Engineer: The target is a UPF0033 domain-containing protein, with this sequence: MADITVDTKGLACPMPIVKAKKALDGLQSGQTMEVLSTDKGSLNDFTAWVKQTKNEMVSYGEENGVYKFLVKKG

The starting nanobody, numbered sequentially along its chain, is: EVQLVESGGGLVQPGRSLTLSCAASGFPVSSLVMGWYRQAPGKQRELVAAIWRGSIHYADSVKGRFTISRDNAKNSIYLQMNSLRPEDTALYYCAAEDLYKPGSEYWGQGTQVTVSS

Computed backbone of the complex, before any changes:
């Protein structure tokens, strides 16, 4: 299970990334966060942001129109 | 160093308009997430609007009434506030964040907007 959950459902770009970054800044290396989004473009932008910031996308998925990203802080 | 200076606040009647300005220095406004936040007495600070590259987001409570814009030549962002309501009364902050630099959140001192009869 993730150490924290960041709910960004209903928010459009850039807010899912902004909220995820703020939460991630509060984590220690190795901790995980789950980010929930309903923005269909979130996978590409979010994945790129995770890679560029040297973090790990552990998994991602979609259920009932909600995208779930599991990110581990590098 | 990023510095943000807000201006344009004041006392206005309901239904009127007001424009807030935020002059930035230290970085181009085009390179950061720029936004307006507000805090009413006794409430938590909340997002009003944000702009990043070609994307803009508004809080539901202001959508259709407020417009954020960016002027790269003046290194400034603006918030056009139309159809103001008493519940828009708050201290309005300009904010900037570098998504690629941890702990890179910058805030202005705030400008007061009061909407009252």
């Amino acid at each position: 299970m993730a150490d924290i959950t960041v709910d960004t459902k209903g928010l459009a770009c850039p807010m899912p990334i902004v909220k995820a970054k703020k939460a991630l800044d509060g984590l220690q290396s190795g901790q995980t966060m789950e980010v929930l989004s309903t923005d269909k473009g979130s996978l590409n932008d979010f994945t790129a942001w995770v890679k560029q910031t040297k973090n790990e996308m552990v998994s991602y998925g979609e259920e009932n129109g909600v995208y779930k990203f599991l990110v581990k802080k590098g | 160093e990023v510095q943000l200076v807000e201006s344009g606040g004041g006392l206005v009647q309901p239904g009127r308009s007001l424009t807030l300005s935020c002059a930035a220095s230290g970085f181009p406004v085009s390179s950061l997430v720029m936004g307006w936040y507000r805090q009413a007495p006794g409430k938590q600070r909340e997002l009003v609007a944000a702009i990043w590259r070609g994307s803009i987001h508004y809080a539901d409570s202001v959508k259709g009434r407020f417009t954020i814009s960016r002027d790269n030549a003046k290194n400034s962002i603006y918030l056009q506030m139309n159809s103001l309501r008493p519940e828009d009364t708050a201290l309005y902050y300009c904010a900037a964040e570098d998504l690629y630099k941890p702990g890179s959140e910058y805030w202005g001192q705030g400008t007061q907007v009061t909407v009252s009869s």

Analyst: All structures and binding effects discussed here are predictions, not measurements.

Engineer: What happens in the first round, with A50D+P102S?

Analyst: The pair is expected to hurt badly, so the starting design remains the baseline. Ala50 in the binder's CDR2 rests against the target's Pro14, while Pro102 in CDR3 only grazes the target's Lys21 and Asp25. The variant has no reliable predicted placement. Putting a charged aspartate against a nonpolar proline ring is a plausible cause, but removing the binder's proline could also loosen CDR3.

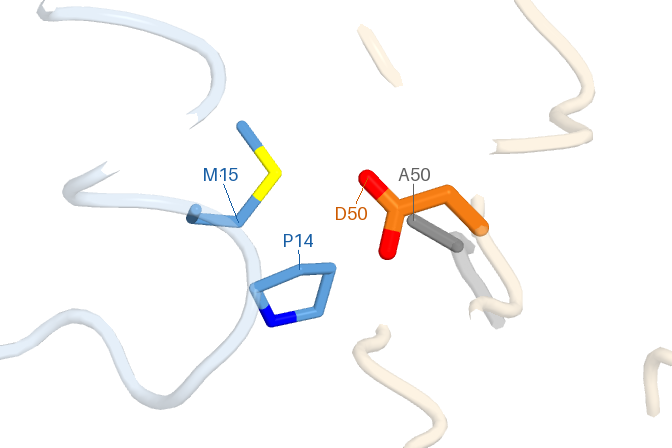
A50D beside target Pro14 and Met15, with the old side chain gray, the new one orange and target residues blue. Dashes in these pictures mark polar contacts in a single prediction; the text goes by what most predictions agree on, which may be fewer bonds.

Engineer: How does W52L+L99G fare?

Analyst: It scores far below the baseline and is dropped. Binder Trp52, in CDR2, covers the target's Cys13, Pro14 and Ile17. Binder Leu99, in CDR3, lies against target Ile17, Val18 and Lys21 and makes a backbone hydrogen bond to Trp49. With both shortened, the binding arrangement becomes uncertain, probably because so much nonpolar surface is gone.

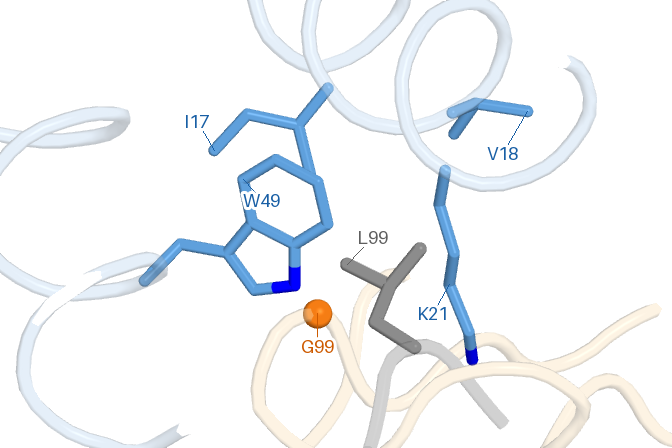
L99G with target Ile17, Val18, Lys21 and Trp49.

Engineer: What about H57A+S104D?

Analyst: It scores about level with the baseline and is not kept. In CDR2, His57 contacts the target's Leu11 and Met15, whereas alanine meets its Ala12. In CDR3, Ser104 hydrogen-bonds to target Lys21, which aspartate hardly reaches despite its complementary charge. Either both substitutions matter little or their effects cancel.

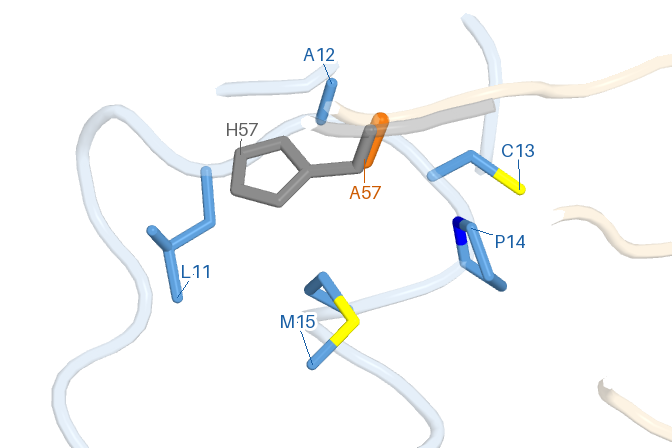
H57A with the target stretch from Leu11 to Met15.

Engineer: And H57A+G103N?

Analyst: This pair is predicted to stabilize the complex and becomes the baseline. Ala57 again meets target Ala12. Asn103, in CDR3, keeps glycine's backbone hydrogen bond to target Asp25 and adds packing against it, although binder Glu97 stops packing against target Lys21. The added contact may explain the gain, but neither substitution appears alone.

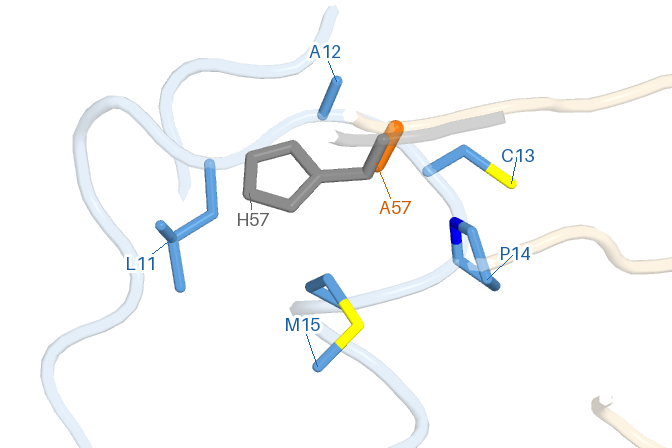
H57A near target Leu11, Ala12 and Met15.

Engineer: What does R53K do on that baseline?

Analyst: Predicted binding is essentially unchanged, and Arg53 stays. Neither side chain at this CDR2 position holds a lasting contact with the target, and both are positive. A backbone hydrogen bond from binder Asp98 to target Lys21 disappears without evident cost.

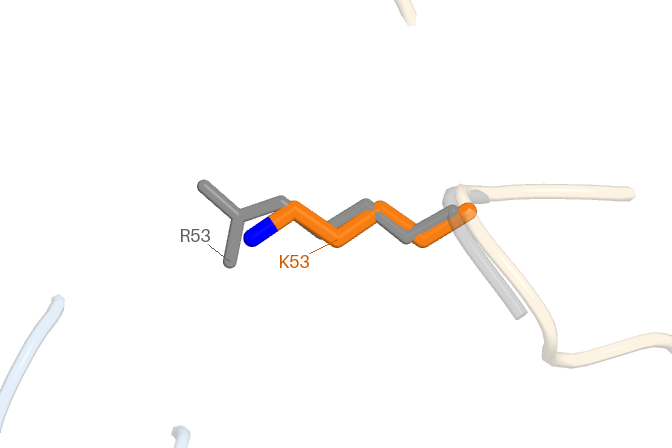
R53K, with no target residue near enough to draw.

Engineer: How about L99T+Y100R in CDR3?

Analyst: That is predicted to destabilize the complex severely, so it is discarded. Leu99 lies along the target helix bearing Ile17, Val18 and Lys21. Binder Tyr100 sits against target Trp49, Gln52 and Thr53 and hydrogen-bonds to Gln52. The variant cannot be placed with confidence. A small polar residue and a flexible cation are presumably poor replacements for this aliphatic and aromatic pair.

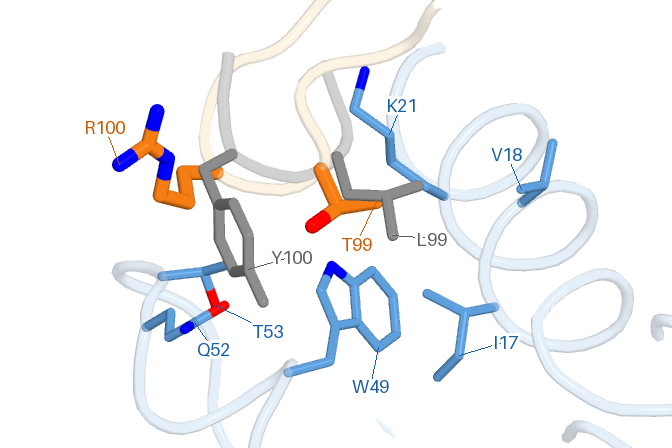
L99T+Y100R with target Ile17, Val18, Lys21, Trp49, Gln52 and Thr53.

Engineer: What comes of N103S+E105Y?

Analyst: The variant is predicted to bind more weakly, and the baseline holds. Ser103 keeps the backbone bond to target Asp25 but loses the packing. Further along CDR3, Glu105 gives up a salt bridge to target Lys22. Tyrosine instead packs against Lys22 and Asp25, hydrogen-bonding to the former's backbone and to the latter. Elsewhere, binder Glu97 no longer sits near the like charge of Asp25, but binder Ser104 loses its bond to target Lys21. The new contacts apparently do not repay the losses.

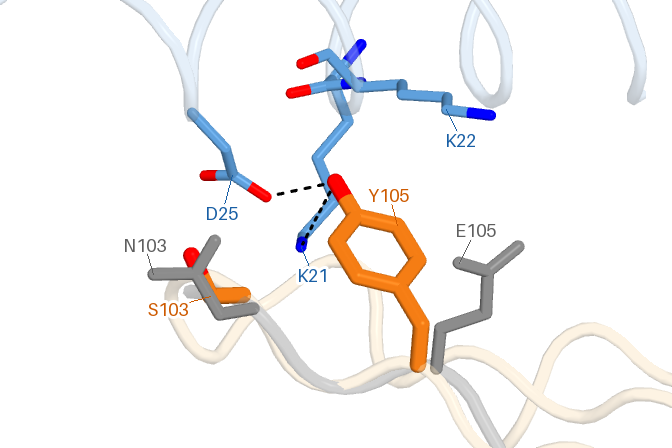
N103S+E105Y with target Lys21, Lys22 and Asp25.

Engineer: And the round with Y100F+S104N?

Analyst: It scores below the baseline and is set aside. Phe100 still lies against target Trp49 and Gln52, but it lacks tyrosine's hydroxyl, and both the hydrogen bond to Gln52 and the contact with Thr53 vanish. Asn104 only brushes target Lys21, where serine makes a hydrogen bond. Either lost bond could contribute.

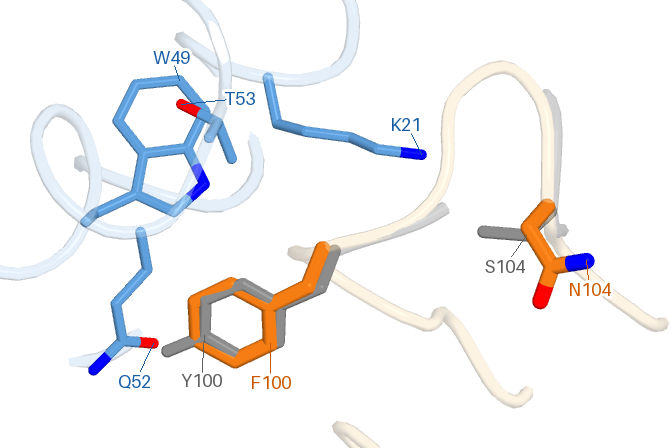
Y100F+S104N with target Lys21, Trp49, Gln52 and Thr53.

Engineer: What is predicted for I56M+E105W?

Analyst: It is expected to hurt, so neither is kept. At CDR2 position 56, methionine skims target Cys13 just as isoleucine does. Trp105 loses the salt bridge to target Lys22 and finds no steady partner. Binder Glu97 regains packing against target Lys21, but binder Asp98 loses its backbone bond to that lysine, and binder Leu99 leaves target Val18. Both replacements of Glu105 so far suggest its charge is useful, though each comes with another substitution.

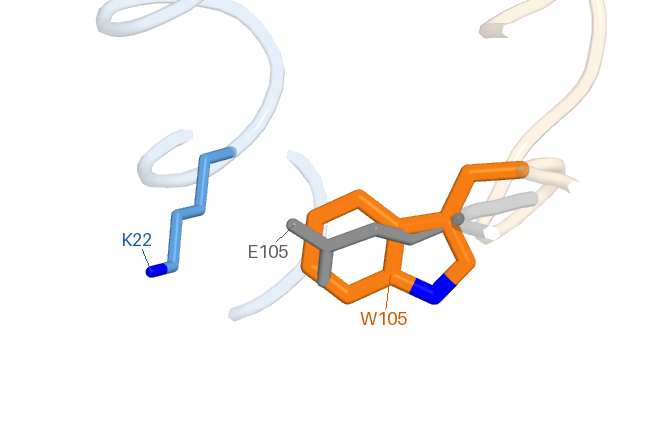
E105W with target Lys22.

Engineer: What about L32F, in CDR1?

Analyst: It is predicted to bind more tightly and becomes the baseline. Neither leucine nor phenylalanine makes a persistent target contact, and the only gain is packing between binder Glu97 and target Lys21. The larger ring might support the binding loops from within, but the contacts do not establish a cause.

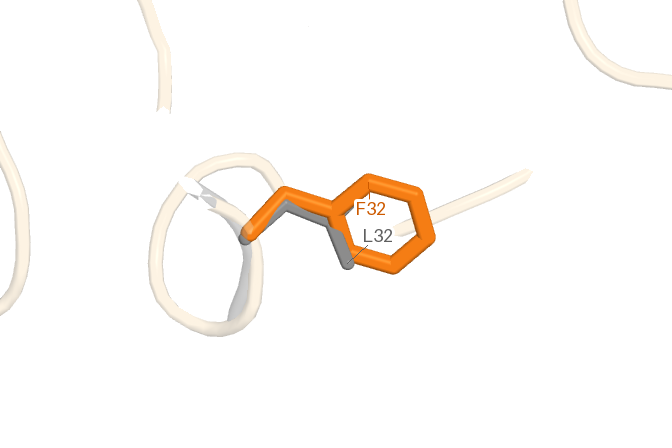
L32F, with no target residue close enough to show.

Engineer: With Phe32 in place, how does I56A do?

Analyst: It scores below the baseline, so Ile56 stays. Both residues make only glancing contact with target Cys13, while binder Tyr100 loses touch with target Thr53. Direct contacts explain little here. Isoleucine's branched side chain may help hold CDR2 in shape.

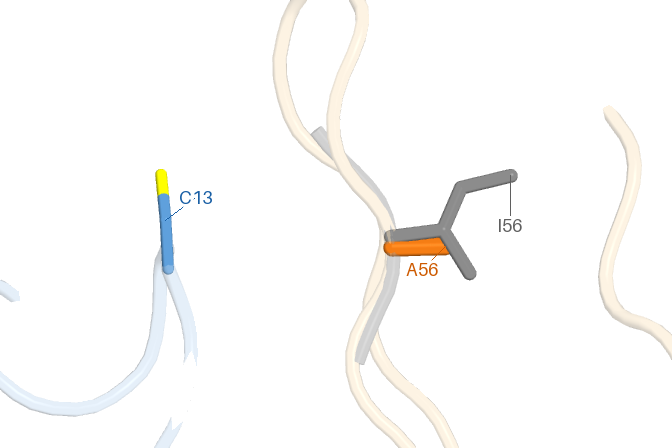
I56A with target Cys13.

Engineer: What happens with L99I+S104D?

Analyst: It is predicted to bind much more weakly and is rejected. Ile99 keeps target Ile17 and the backbone bond to Trp49, and now packs against Trp49, but loses Val18 and Lys21. Asp104 again forfeits the hydrogen bond to Lys21. Binder Trp52 and Tyr100 lose contact with target Asp45 and Thr53, respectively, while binder Asn103 picks up its intermittent packing against Asp25. Since S104D is tolerated alongside H57A, suspicion falls on isoleucine, whose branch nearer the backbone may fit the helix poorly.

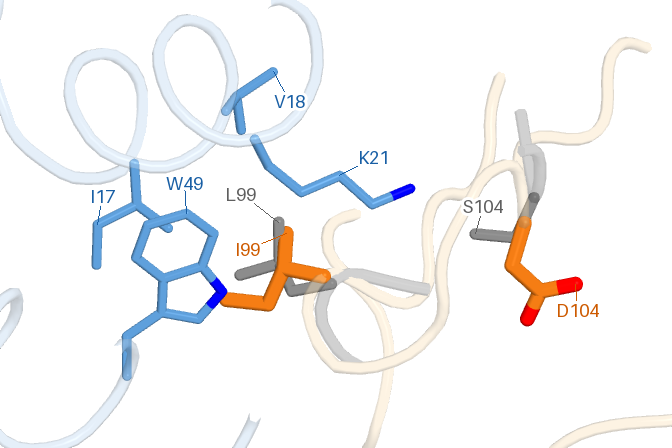
L99I+S104D with target Ile17, Val18, Lys21 and Trp49.

Engineer: And A57I+S104E?

Analyst: That pair is expected to hurt greatly, leaving the baseline as it is. No dependable bound arrangement emerges in place of Ala57 against target Ala12 and Ser104 bonded to target Lys21. Size alone is an unlikely explanation at position 57, since histidine fits there. Isoleucine's branching, the longer charged side chain at 104, or both may be responsible.

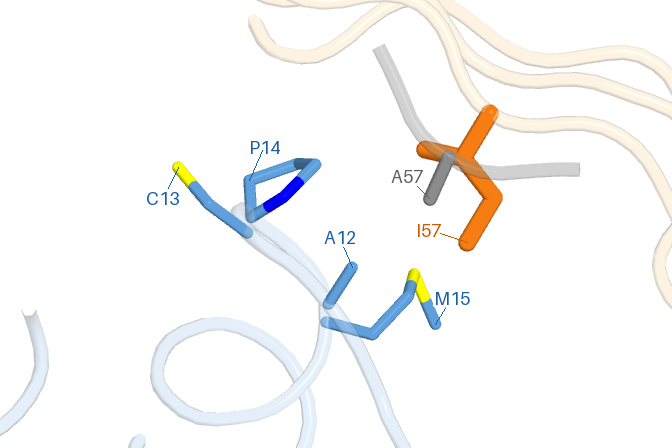
A57I with target Ala12, Cys13, Pro14 and Met15.

Engineer: What does S104R do by itself?

Analyst: It is predicted to destabilize the complex, and serine stays. Arginine scarcely contacts target Lys21 and loses the hydrogen bond, although binder Asn103 gains packing against target Asp25. A positive charge near lysine may be unwelcome, but aspartate and asparagine also lose this bond, which suggests that serine's short reach suits the spot.

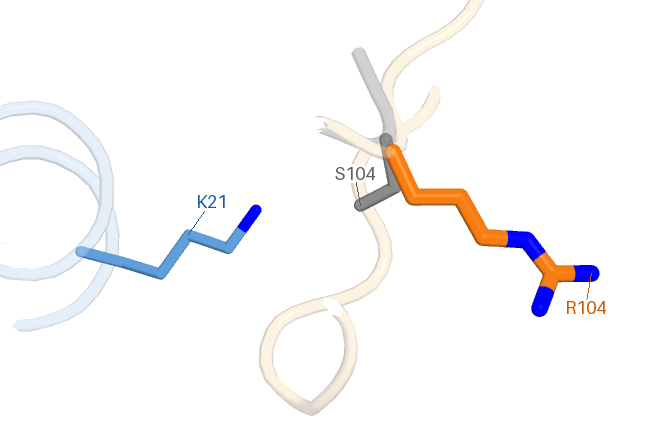
S104R with target Lys21.

Engineer: How does W52R+D98E compare?

Analyst: It scores far below the baseline and is not carried forward. Trp52 here spans target Cys13, Pro14, Ile17 and Asp45, whereas arginine retains only Pro14. At CDR3 position 98, either acid makes just marginal contact with target Lys21. Binder Tyr100 also loses its hydrogen bond to target Gln52. Removal of the broad indole ring looks like the main cost.

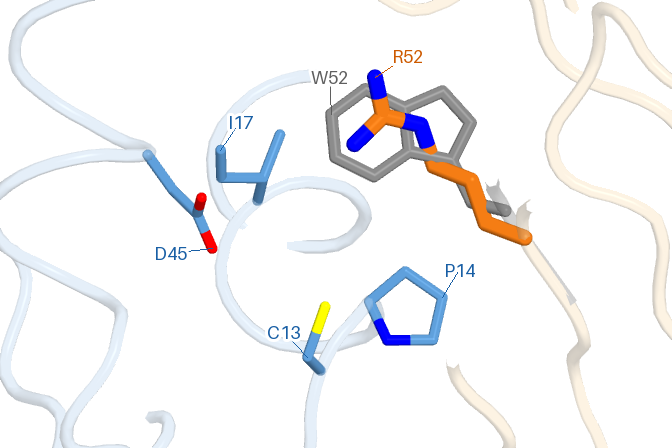
W52R with target Cys13, Pro14, Ile17 and Asp45.

Engineer: And W52I alone?

Analyst: It is predicted to destabilize the complex sharply, so Trp52 remains. Without tryptophan across that same target patch, the nanobody has no trustworthy placement. This round isolates the position, and it suggests that being hydrophobic is not enough. The patch seems to need a large, flat side chain, consistent with the leucine and arginine variants.

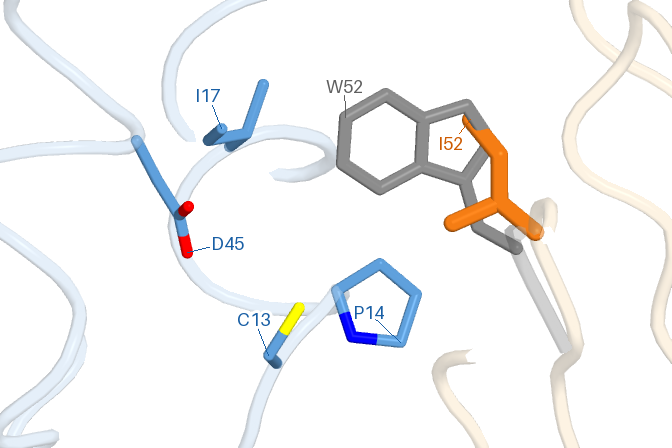
W52I with target Cys13, Pro14, Ile17 and Asp45.

Engineer: What about P28T+E97L?

Analyst: The pair is expected to help and becomes the baseline. Position 28, in CDR1, has no stable target contact either way. In CDR3, Glu97 packs against target Lys21 and Lys22 and forms a salt bridge with Lys21, but also sits near the negative Asp25. Leucine removes both the bridge and that repulsion, and lies against target Val18 and Lys21. Binder Asn103 gains packing against Asp25, while binder Trp52, Leu99 and Tyr100 lose target Asp45, Val18 and Thr53, respectively. A nonpolar residue plausibly suits valine and lysine's hydrocarbon stem better than an acid does, though Thr28 may contribute.

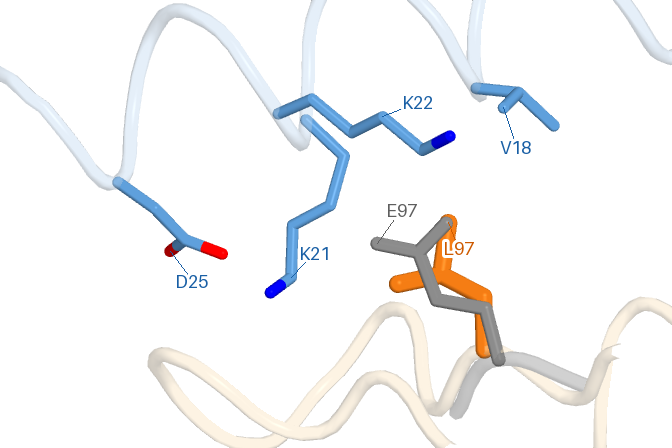
E97L with target Val18, Lys21, Lys22 and Asp25.

Engineer: How does I56P+K101R fare?

Analyst: It is predicted to bind more weakly and is dropped. Pro56 still grazes target Cys13 but loses isoleucine's faint contact with Pro14. In CDR3, Arg101 preserves lysine's backbone hydrogen bond to target Lys21. Binder Val33 even gains contact with Pro14, and binder Arg53 forms a salt bridge with target Asp45, so the contacts do not account for the decline. Proline may distort CDR2, and every variant replacing Ile56 scores lower.

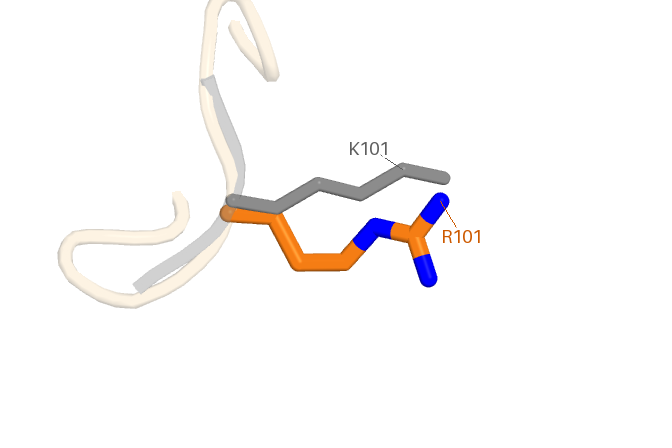
K101R, with no target residue within drawing range.

Engineer: Which design comes out best overall?

Analyst: The one carrying P28T+L32F+H57A+E97L+G103N. It scores far above the start, with moderate confidence in its predicted interface. Its sequence is: EVQLVESGGGLVQPGRSLTLSCAASGFTVSSFVMGWYRQAPGKQRELVAAIWRGSIAYADSVKGRFTISRDNAKNSIYLQMNSLRPEDTALYYCAALDLYKPNSEYWGQGTQVTVSS

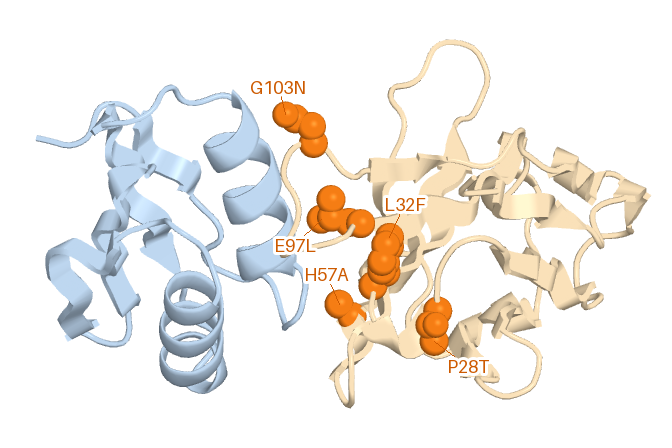
The whole final complex, with the target pale blue, the binder pale orange and side chains that differ from the start as orange spheres.

Engineer: So what does this target want from a binder?

Analyst: The predictions favor well-shaped nonpolar packing bordered by polar contacts. Around the target's Cys13 and Pro14, they favor tryptophan at binder position 52 and probably a small, uncharged residue at 50. Binder Ser55, Leu47 and Val33 add contacts with target Cys13, Met15 and Val18, though no round varies them. Along the target helix from Ile17 to Lys21, leucines at binder positions 97 and 99 are preferred, with Tyr100 against target Trp49 and Gln52.

At the polar edge, the favored design has an acid at 105 for target Lys22, backbone hydrogen bonds from Lys101 and Asn103 to target Lys21 and Asp25, and serine at 104, although its hydrogen bond is not a steady feature of the final model. Binder Phe32 and Ile56 are also preferred despite little direct contact.

The predictions argue against replacing Trp52 or Ile56 and against arginine at 104. Less directly, from paired substitutions, they discourage shrinking or reshaping Leu99, placing a charge at 50, and trading the Glu105 salt bridge for aromatic bulk.